The target was a peptidase S24/S26A/S26B/S26C domain-containing protein from Micromonosporaceae.

Target sequence: MTIPADQDPDDELALPEALVGHGTLFALTVRGDSMIGAAIRDGDIVVVRRQQTADSGDIVAALVDGETTVAGYRVRDGRAELVPRNPAYDAIPGEGAEILGKVVSVVRRI

Starting nanobody binder, numbered sequentially along the chain: QVQLVESGGGLVQAGGSLRLSCAASGFTSDFTIMHWYRQAPGKEREWVAAILTDNGGTHYADSVKGRFTISRDNAKNTVYLQMNSLKPEDTAVYYCNVMDLRDPGGSRNYWGQGTQVTVSA

Predicted starting complex, target first:
């Protein structure tokens, strides 16, 4: 399952550098439960550092079939995969997916 | 204020070609994803193609690969969809969408009003 990346027009996200680090950042709202095993829940905001590559073990935002999704990134036998952190979901081949960036923080609004 | 204006739709016979344009104005972002979507009567809206503005990467739905080409002109903030080998099942209203990941108020989606493409047998 992909995680929709809709934005509320009234959302503004200003975060301290100590929390999110340096670089070009953007934010996506998580929809669905594919990352619940990483404690990322429906409605959470993930802060993403724009980069086109990732290391095995990173959580990434990626474009898959026109939708932005949040998944674990894994290299296995020299092949990249996008791995939801929920056993109900299958790994997605990383070939043909575009890495949008690395998730560096998760923010939950109350 | 962001505005998206599609043009280039029309009536064409099967096997023909059309080129759609989407002129975008009013955004200042250095990172957007520009999409084409389409919606046929009675069907859900379907993603067609995407292009990333920072690296030029392109992506296509399986149903249009090899027939459609998305491209853009960075200097004019215009995205194009070249549609070749058109089929009656390509008949739909085509929508431009811009996801502005670096909008000052956070990531935002903007939609155009659409342009009709009709492919006759």
């Amino acid at each position: 399952m992909t995680i929709p990346a809709d934005q509320d027009p009234d959302d503004e996200l200003a975060l301290p550098e100590a929390l999110v680090g340096h670089g070009t950042l953007f934010a996506l709202t998580v929809r669905g439960d594919s990352m619940i095993g990483a404690a990322i829940r429906d409605g959470d905001i993930v802060v993403v550092r724009r980069q086109q590559t990732a290391d095995s073990g990173d959580i990434v935002a990626a474009l898959v079939d026109g939708e932005t999704t949040v998944a674990g990134y894994r290299v296995r036998d020299g092949r990249a995969e996008l791995v939801p952190r929920n056993p109900a979901y299958d790994a997605i081949p990383g070939e043909g997916a575009e890495i949008l960036g690395k998730v560096v923080s998760v923010v939950r609004r109350i | 204020q962001v505005q998206l204006v599609e043009s280039g739709g029309g009536l064409v016979q099967a096997g023909g070609s059309l080129r759609l344009s989407c002129a975008a104005s009013g955004f200042t972002s250095d990172f957007t994803i520009m999409h084409w979507y389409r919606q046929a009567p009675g069907k859900e809206r379907e993603w067609v193609a995407a292009i990333l503005t920072d690296n030029g990467g392109t992506h296509y739905a399986d149903s249009v690969k090899g027939r459609f080409t998305i491209s853009r002109d960075n200097a004019k903030n215009t995205v194009y969809l070249q549609m070749n080998s058109l089929k009656p099942e390509d008949t739909a209203v085509y929508y431009c969408n811009v996801m502005d990941l670096r909008d000052p108020g956070g990531s935002r989606n903007y939609w155009g009003q659409g342009t009709q493409v009709t492919v006759s047998a």

Every structure and every effect on binding described here came from computation, not experiment.

## Variant 1

The predicted effect on binding of the nanobody mutations Phe31 to Asp, His35 to Trp and Arg108 to Met was strongly unfavorable. In the starting design, which served as the template, these residues packed against target Phe26 and Arg50, Gly66, and Pro9, respectively. The variant could not be placed reliably. Lost aromatic packing, or a bulky indole crowding target Gly66, may have contributed.

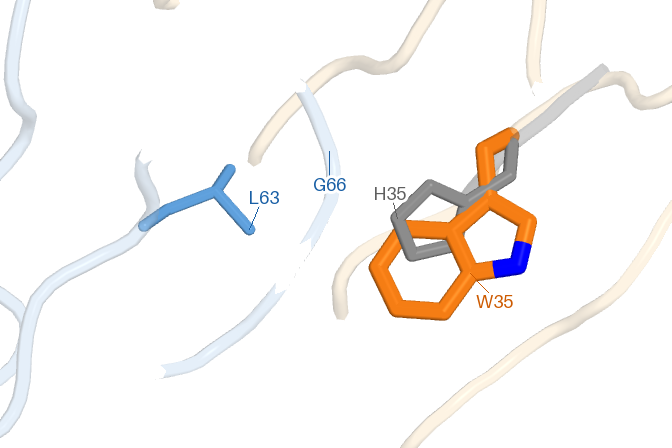
His35 to Trp overlaid on the template's pose near target Leu63 and Gly66, with the old side chain gray, the new one orange and target residues blue. Dashes in these pictures mark polar contacts in a single prediction; the description keeps to bonds found in a majority of the models.

## Variant 2

For Ile33 to Val, Leu52 to Tyr and Gly105 to Tyr, the computed verdict on binding was strongly unfavorable. Binder Ile33 had rested against target Leu63 and Leu100, and Leu52 against target Glu98. No dependable pose emerged, but valine may have underfilled the hydrophobic contact, while the tyrosines demanded more room.

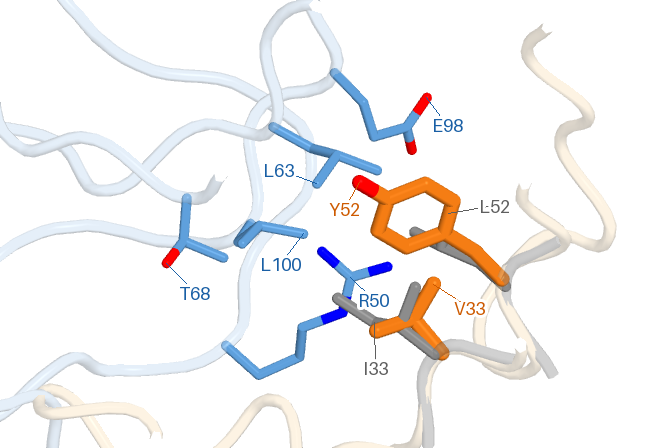
Leu52 to Tyr and Ile33 to Val, overlaid on the template's pose near target Leu63, Glu98 and Leu100.

## Variant 3

With Leu52 to Ile, Arg102 to Gly and Arg108 to Gln, interaction with the target was predicted to be disfavored. The two arginines had hydrogen-bonded to the target backbone at Leu25 and Pro9, respectively. The variant's placement was uncertain, and the loss could not be assigned to any one mutation.

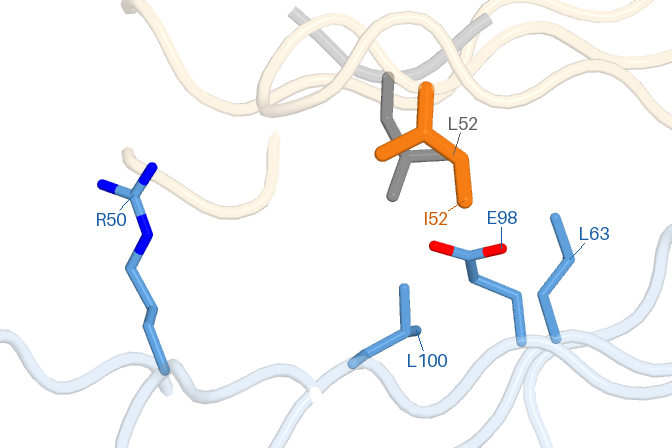
Leu52 to Ile near target Leu63, Glu98 and Leu100.

## Variant 4

Asp54 to Glu, Gly106 to Leu and Arg108 to Tyr gave a binder modelled as much looser than the template. Binder Asp54 had formed a salt bridge with target Arg50, while Gly106 grazed target Gln7 and Asp11. A longer acid or added bulk beside these polar residues may have fitted poorly, though no trustworthy pose was available to check.

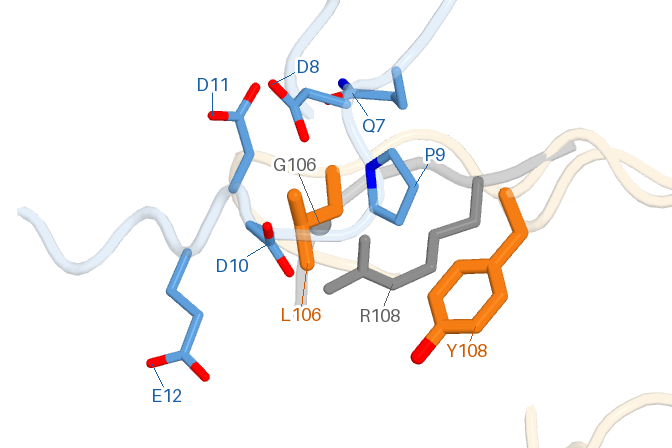
Arg108 to Tyr and Gly106 to Leu, overlaid on the template's pose near target Gln7, Pro9 and Asp11.

## Variant 5

The expected outcome of Asn55 to Ser, His59 to Tyr and Leu101 to Met was a large loss of target engagement. Binder Asn55 had hydrogen-bonded to target Gln52 and Glu98, and Leu101 had lain against target Phe26. The new arrangement was unresolved, but serine may have been too short to reach both polar partners.

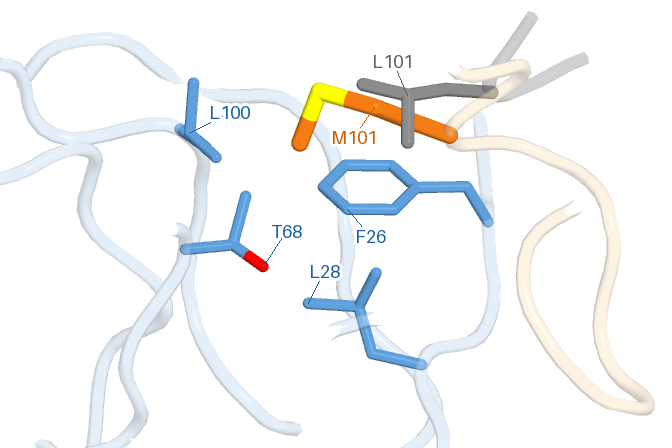
Leu101 to Met, overlaid on the template's pose near target Phe26 and Leu28.

## Variant 6

Carrying Asp54 to Ser and Ser107 to Asp, the binder was predicted to be severely impaired in binding. The first mutation removed the charge paired with target Arg50, and the second replaced a serine hydrogen-bonded to the backbone of target Ala27. Either could have mattered, and the model settled on no clear pose.

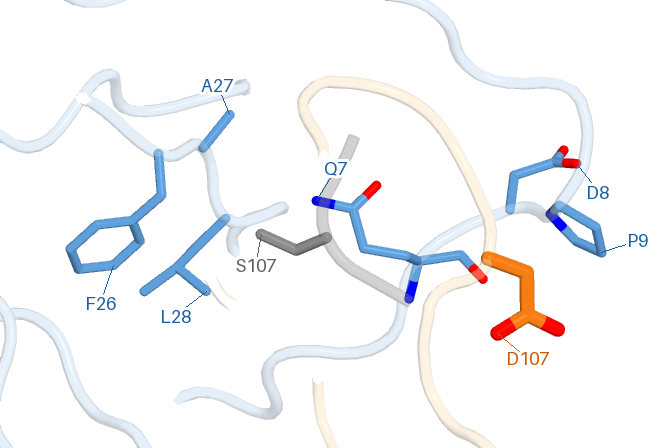
Ser107 to Asp, overlaid on the template's pose near target Ala27 and Leu28.

## Variant 7

The computed effect of Ser107 to Ala and Arg108 to Lys on binding was strongly unfavorable. The original residues had hydrogen-bonded to the target backbone at Ala27 and Pro9. Alanine lacks a hydroxyl and lysine lacks arginine's broad guanidinium group, so both bonds may have suffered, although the new contacts could not be established. The starting design remained the template.

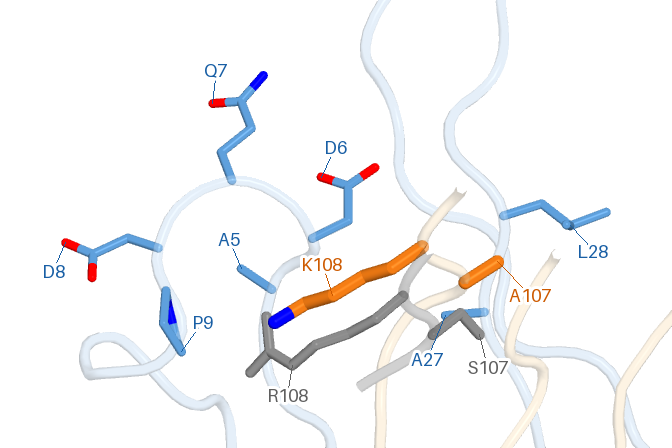
Ser107 to Ala and Arg108 to Lys near target Pro9 and Ala27.

## Variant 8

For Met99 to Asp and Arg102 to Gly, the predicted verdict on binding was favorable. Binder Met99 had packed against target Ala5 and Thr68, whereas the aspartate only brushed Thr68. Gly102 gave up the arginine's contacts with target Thr24 and Leu25.

Elsewhere, binder Phe31 and Leu101 gained packing against target Leu100, binder Asp30 replaced Asp54 as the partner of target Arg50, and binder Ser107 lost its bond to target Ala27. The benefit may therefore have come from a resettling of the wider interface. This variant became the template.

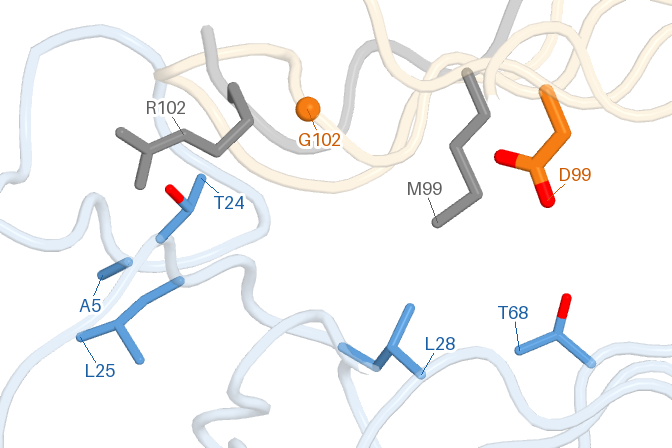
Arg102 to Gly and Met99 to Asp near target Ala5, Thr24, Leu25 and Thr68.

## Variant 9

With Asn55 to Glu, Leu101 to Phe and Arg108 to Trp, interaction was expected to be heavily disfavored. Binder Asn55 had hydrogen-bonded to target Glu98, Leu101 had contacted target Phe26 and Leu100, and Arg108 had scarcely reached target Pro9. Repulsion between the new glutamate and target Glu98 was plausible, but remained a guess without a reliable pose.

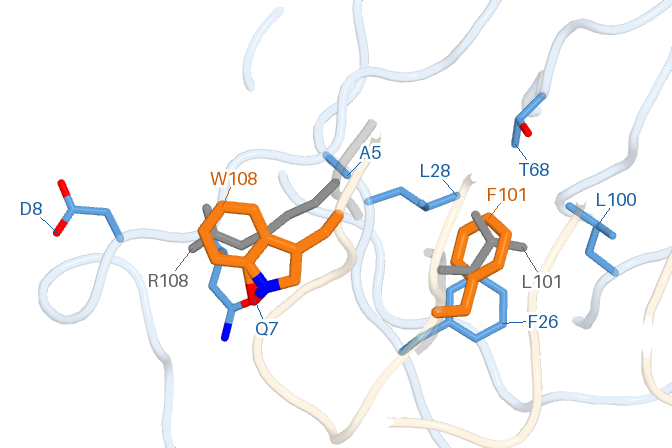
Leu101 to Phe and Arg108 to Trp near target Gln7, Phe26 and Leu100.

## Variant 10

Phe31 to Leu, Leu52 to Val and Pro104 to Phe gave a binder predicted to be about as tight as the template. Binder Phe104 gained packing against target Ala27, and Val52 still met target Glu98. However, binder positions 31 and 101 no longer packed against target Leu100, and the salt bridge to target Arg50 returned from Asp30 to Asp54. Gains and losses may have cancelled, and the mutations were not kept.

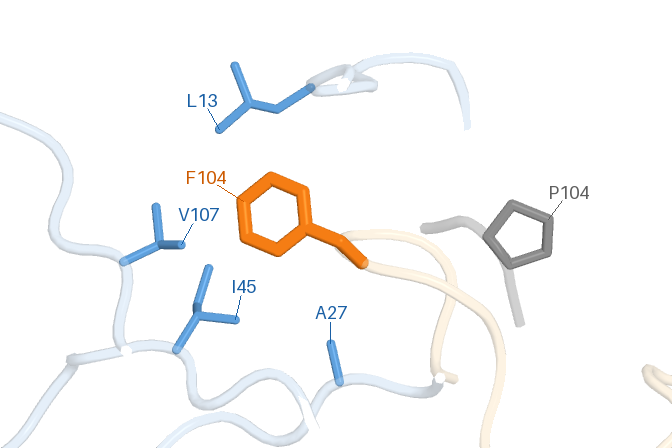
Pro104 to Phe near target Leu13, Ala27 and Ile45, with the template overlaid on the new pose.

## Variant 11

The modelled outcome of Gly57 to Ser, Asp103 to Leu and Ser107 to Arg was an improvement in target engagement. Binder Ser57 added a hydrogen bond to target Glu98, and Arg107 lay against target Leu28, which serine had only skimmed. Position 103 made no lasting contact before or after.

Binder Asp54 also regained its salt bridge to target Arg50, while binder His59 and Leu101 lost packing against target Glu98 and Leu100, respectively. A hydroxyl facing a carboxylate and a longer side chain reaching a leucine may have outweighed those losses. This variant became the template.

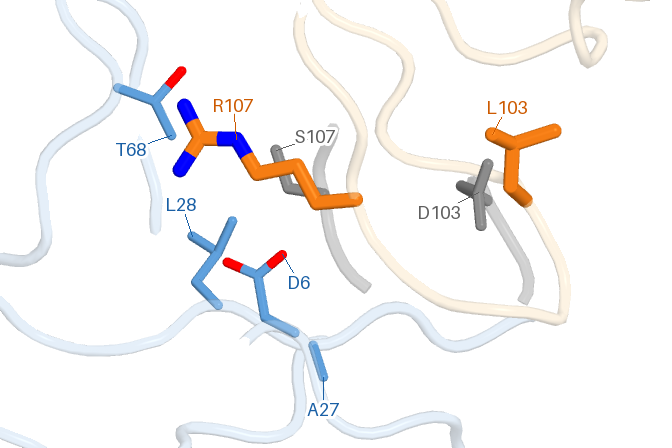
Ser107 to Arg and Asp103 to Leu near target Ala27, Leu28 and Thr68.

## Variant 12

Carrying Ile33 to Leu and Leu101 to Thr, the binder was computed to be greatly impaired in binding. Binder Ile33 had fitted against target Leu63 and Leu100, and Leu101 against target Phe26. Altered branching and a smaller, polar side chain may have covered this hydrophobic surface poorly, though the variant's position was undetermined.

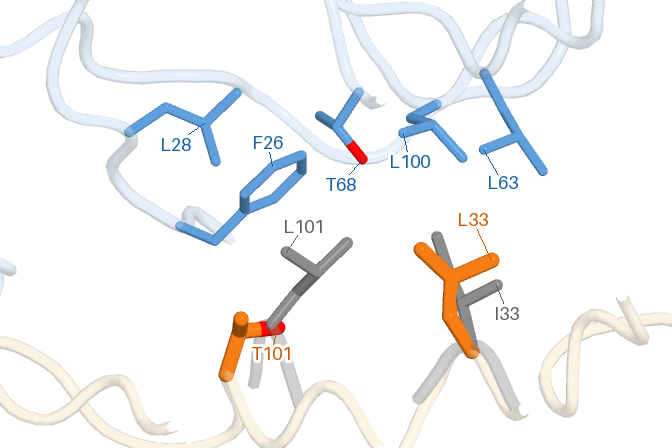
Leu101 to Thr and Ile33 to Leu, overlaid on the template's pose near target Phe26, Leu63 and Leu100.

## Variant 13

The predicted effect of Ala50 to Gly, Ser57 to Val and His59 to Lys on binding was strongly unfavorable. Binder Ala50 had made only glancing contact with target Leu63, but Ser57 and His59 had both hydrogen-bonded to target Glu98. No credible pose resulted. Valine's side chain cannot form such a bond, and lysine, despite its complementary charge, may not have reproduced histidine's geometry.

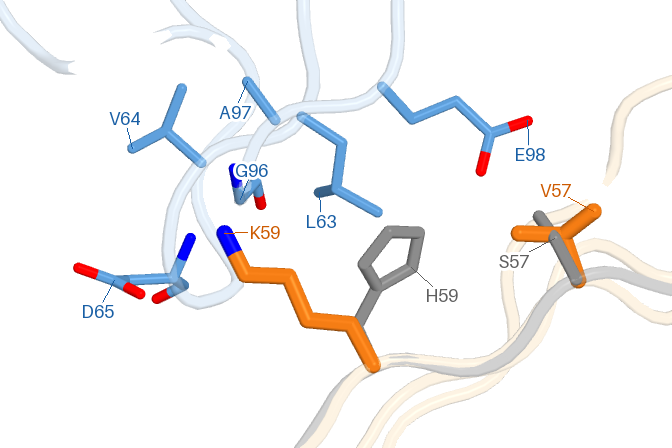
His59 to Lys and Ser57 to Val, overlaid on the template's pose near target Leu63 and Glu98.

## Variant 14

For Asp30 to Asn, Ser57 to Pro and Pro104 to Ser, the computed verdict on binding was strongly unfavorable. The mutations removed a charge paired with target Arg50 and a hydroxyl bonded to target Glu98, while binder Pro104 had lacked a stable contact. Adding and removing prolines may also have reshaped the loops, but the pose was too uncertain to tell.

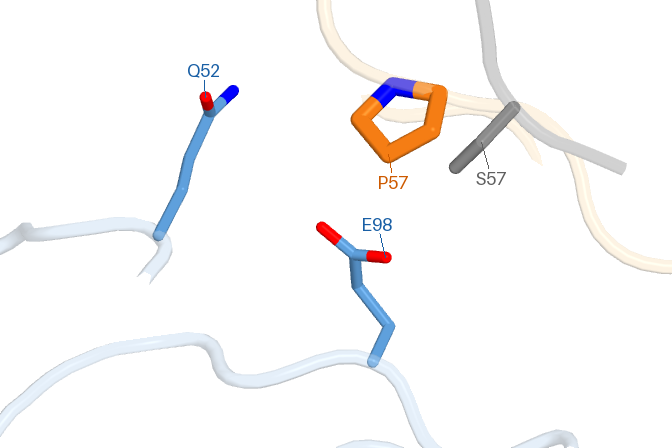
Ser57 to Pro near target Gln52 and Glu98.

## Variant 15

With Leu52 to Ile, Asp100 to Ile and Leu101 to Phe, interaction was predicted to be favored. Binder Ile52 reached target Leu63 as well as Glu98, and Phe101 spanned target Leu28 as well as Phe26. Binder position 100 still had no consistent partner. The pose shifted, binder Gly102 gained a backbone-to-backbone hydrogen bond with target Ala27, binder Asn55 engaged target Gln52, and binder Asp30 lost its salt bridge.

Broader hydrophobic coverage was a plausible cause. Yet Ile52 and Phe101 had each appeared in a poorer design (variants 3 and 9), so any benefit probably depended on the surrounding sequence. This variant became the template.

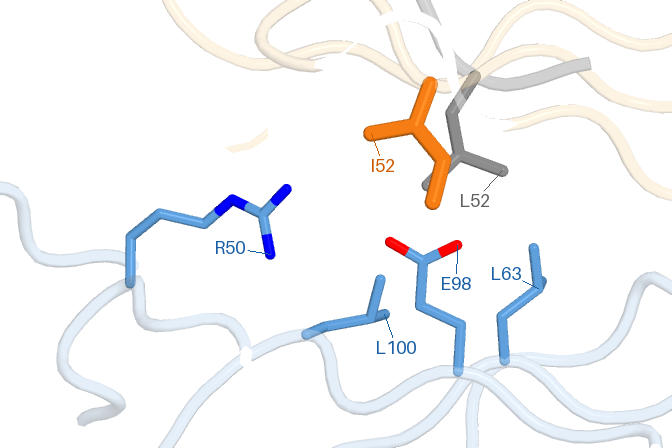
Leu52 to Ile near target Arg50, Leu63 and Glu98.

## Variant 16

Asn55 to His, Gly106 to Phe and Arg108 to Thr gave a binder modelled as looser than the template. Binder Phe106 gained packing against target Asp6, Leu13 and Ile45, Thr108 met target Gln7, and His59 bonded to the backbone of target Gly96. However, binder His55 kept the hydrogen bond to target Gln52 but not to Glu98, and the backbone bond between binder Gly102 and target Ala27 disappeared. The new contacts apparently failed to compensate.

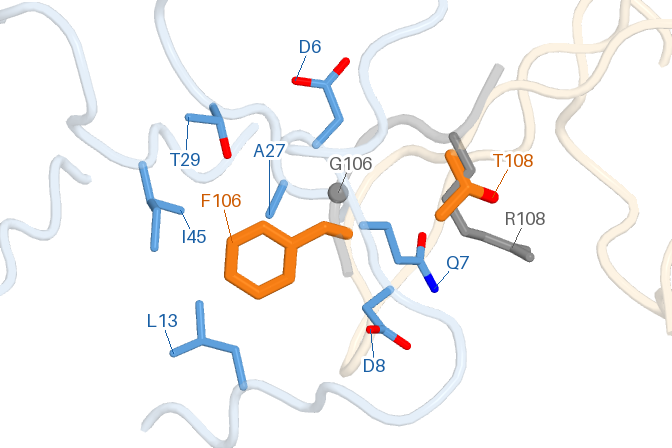
Gly106 to Phe and Arg108 to Thr near target Asp6, Gln7, Leu13 and Ile45.

## The final design

Variant 15, which also carried the mutations of variants 8 and 11, was best overall and was predicted to bind far better than the starting design.

Final sequence: QVQLVESGGGLVQAGGSLRLSCAASGFTSDFTIMHWYRQAPGKEREWVAAIITDNGSTHYADSVKGRFTISRDNAKNTVYLQMNSLKPEDTAVYYCNVDIFGLPGGRRNYWGQGTQVTVSA

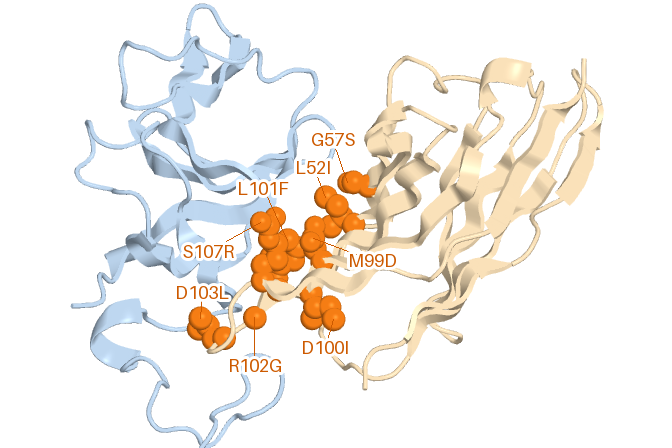
The final complex, with the target pale blue, the binder pale orange and side chains that differ from the start as orange spheres.

The predictions favored hydrophobic side chains over the target's strand residues. In the confidently modelled final interface, binder Phe31, Ile33, Ile52, Phe101 and Leu103 together covered target Phe26, Leu28, Leu63 and Leu100, while binder His35 and Trp47 rested on the target loop at Gly66. Around this core, the favored polar groups were an acid at binder position 54 for target Arg50, and hydrogen-bonding Asn55, Ser57 and His59 for target Glu98. Binder Gly102 and Arg107 paired with the backbone of target Ala27, and the arginine also contacted target Leu28 and Thr68.

The predictions argued against replacing binder Ile33 or Asp54, disturbing the partners of target Glu98, or trading hydrogen bonds for extra bulk. Every variant that replaced binder Arg108 also fared worse, although the final contacts did not explain this. Because no mutation was tested alone, these preferences remained inferences from combinations.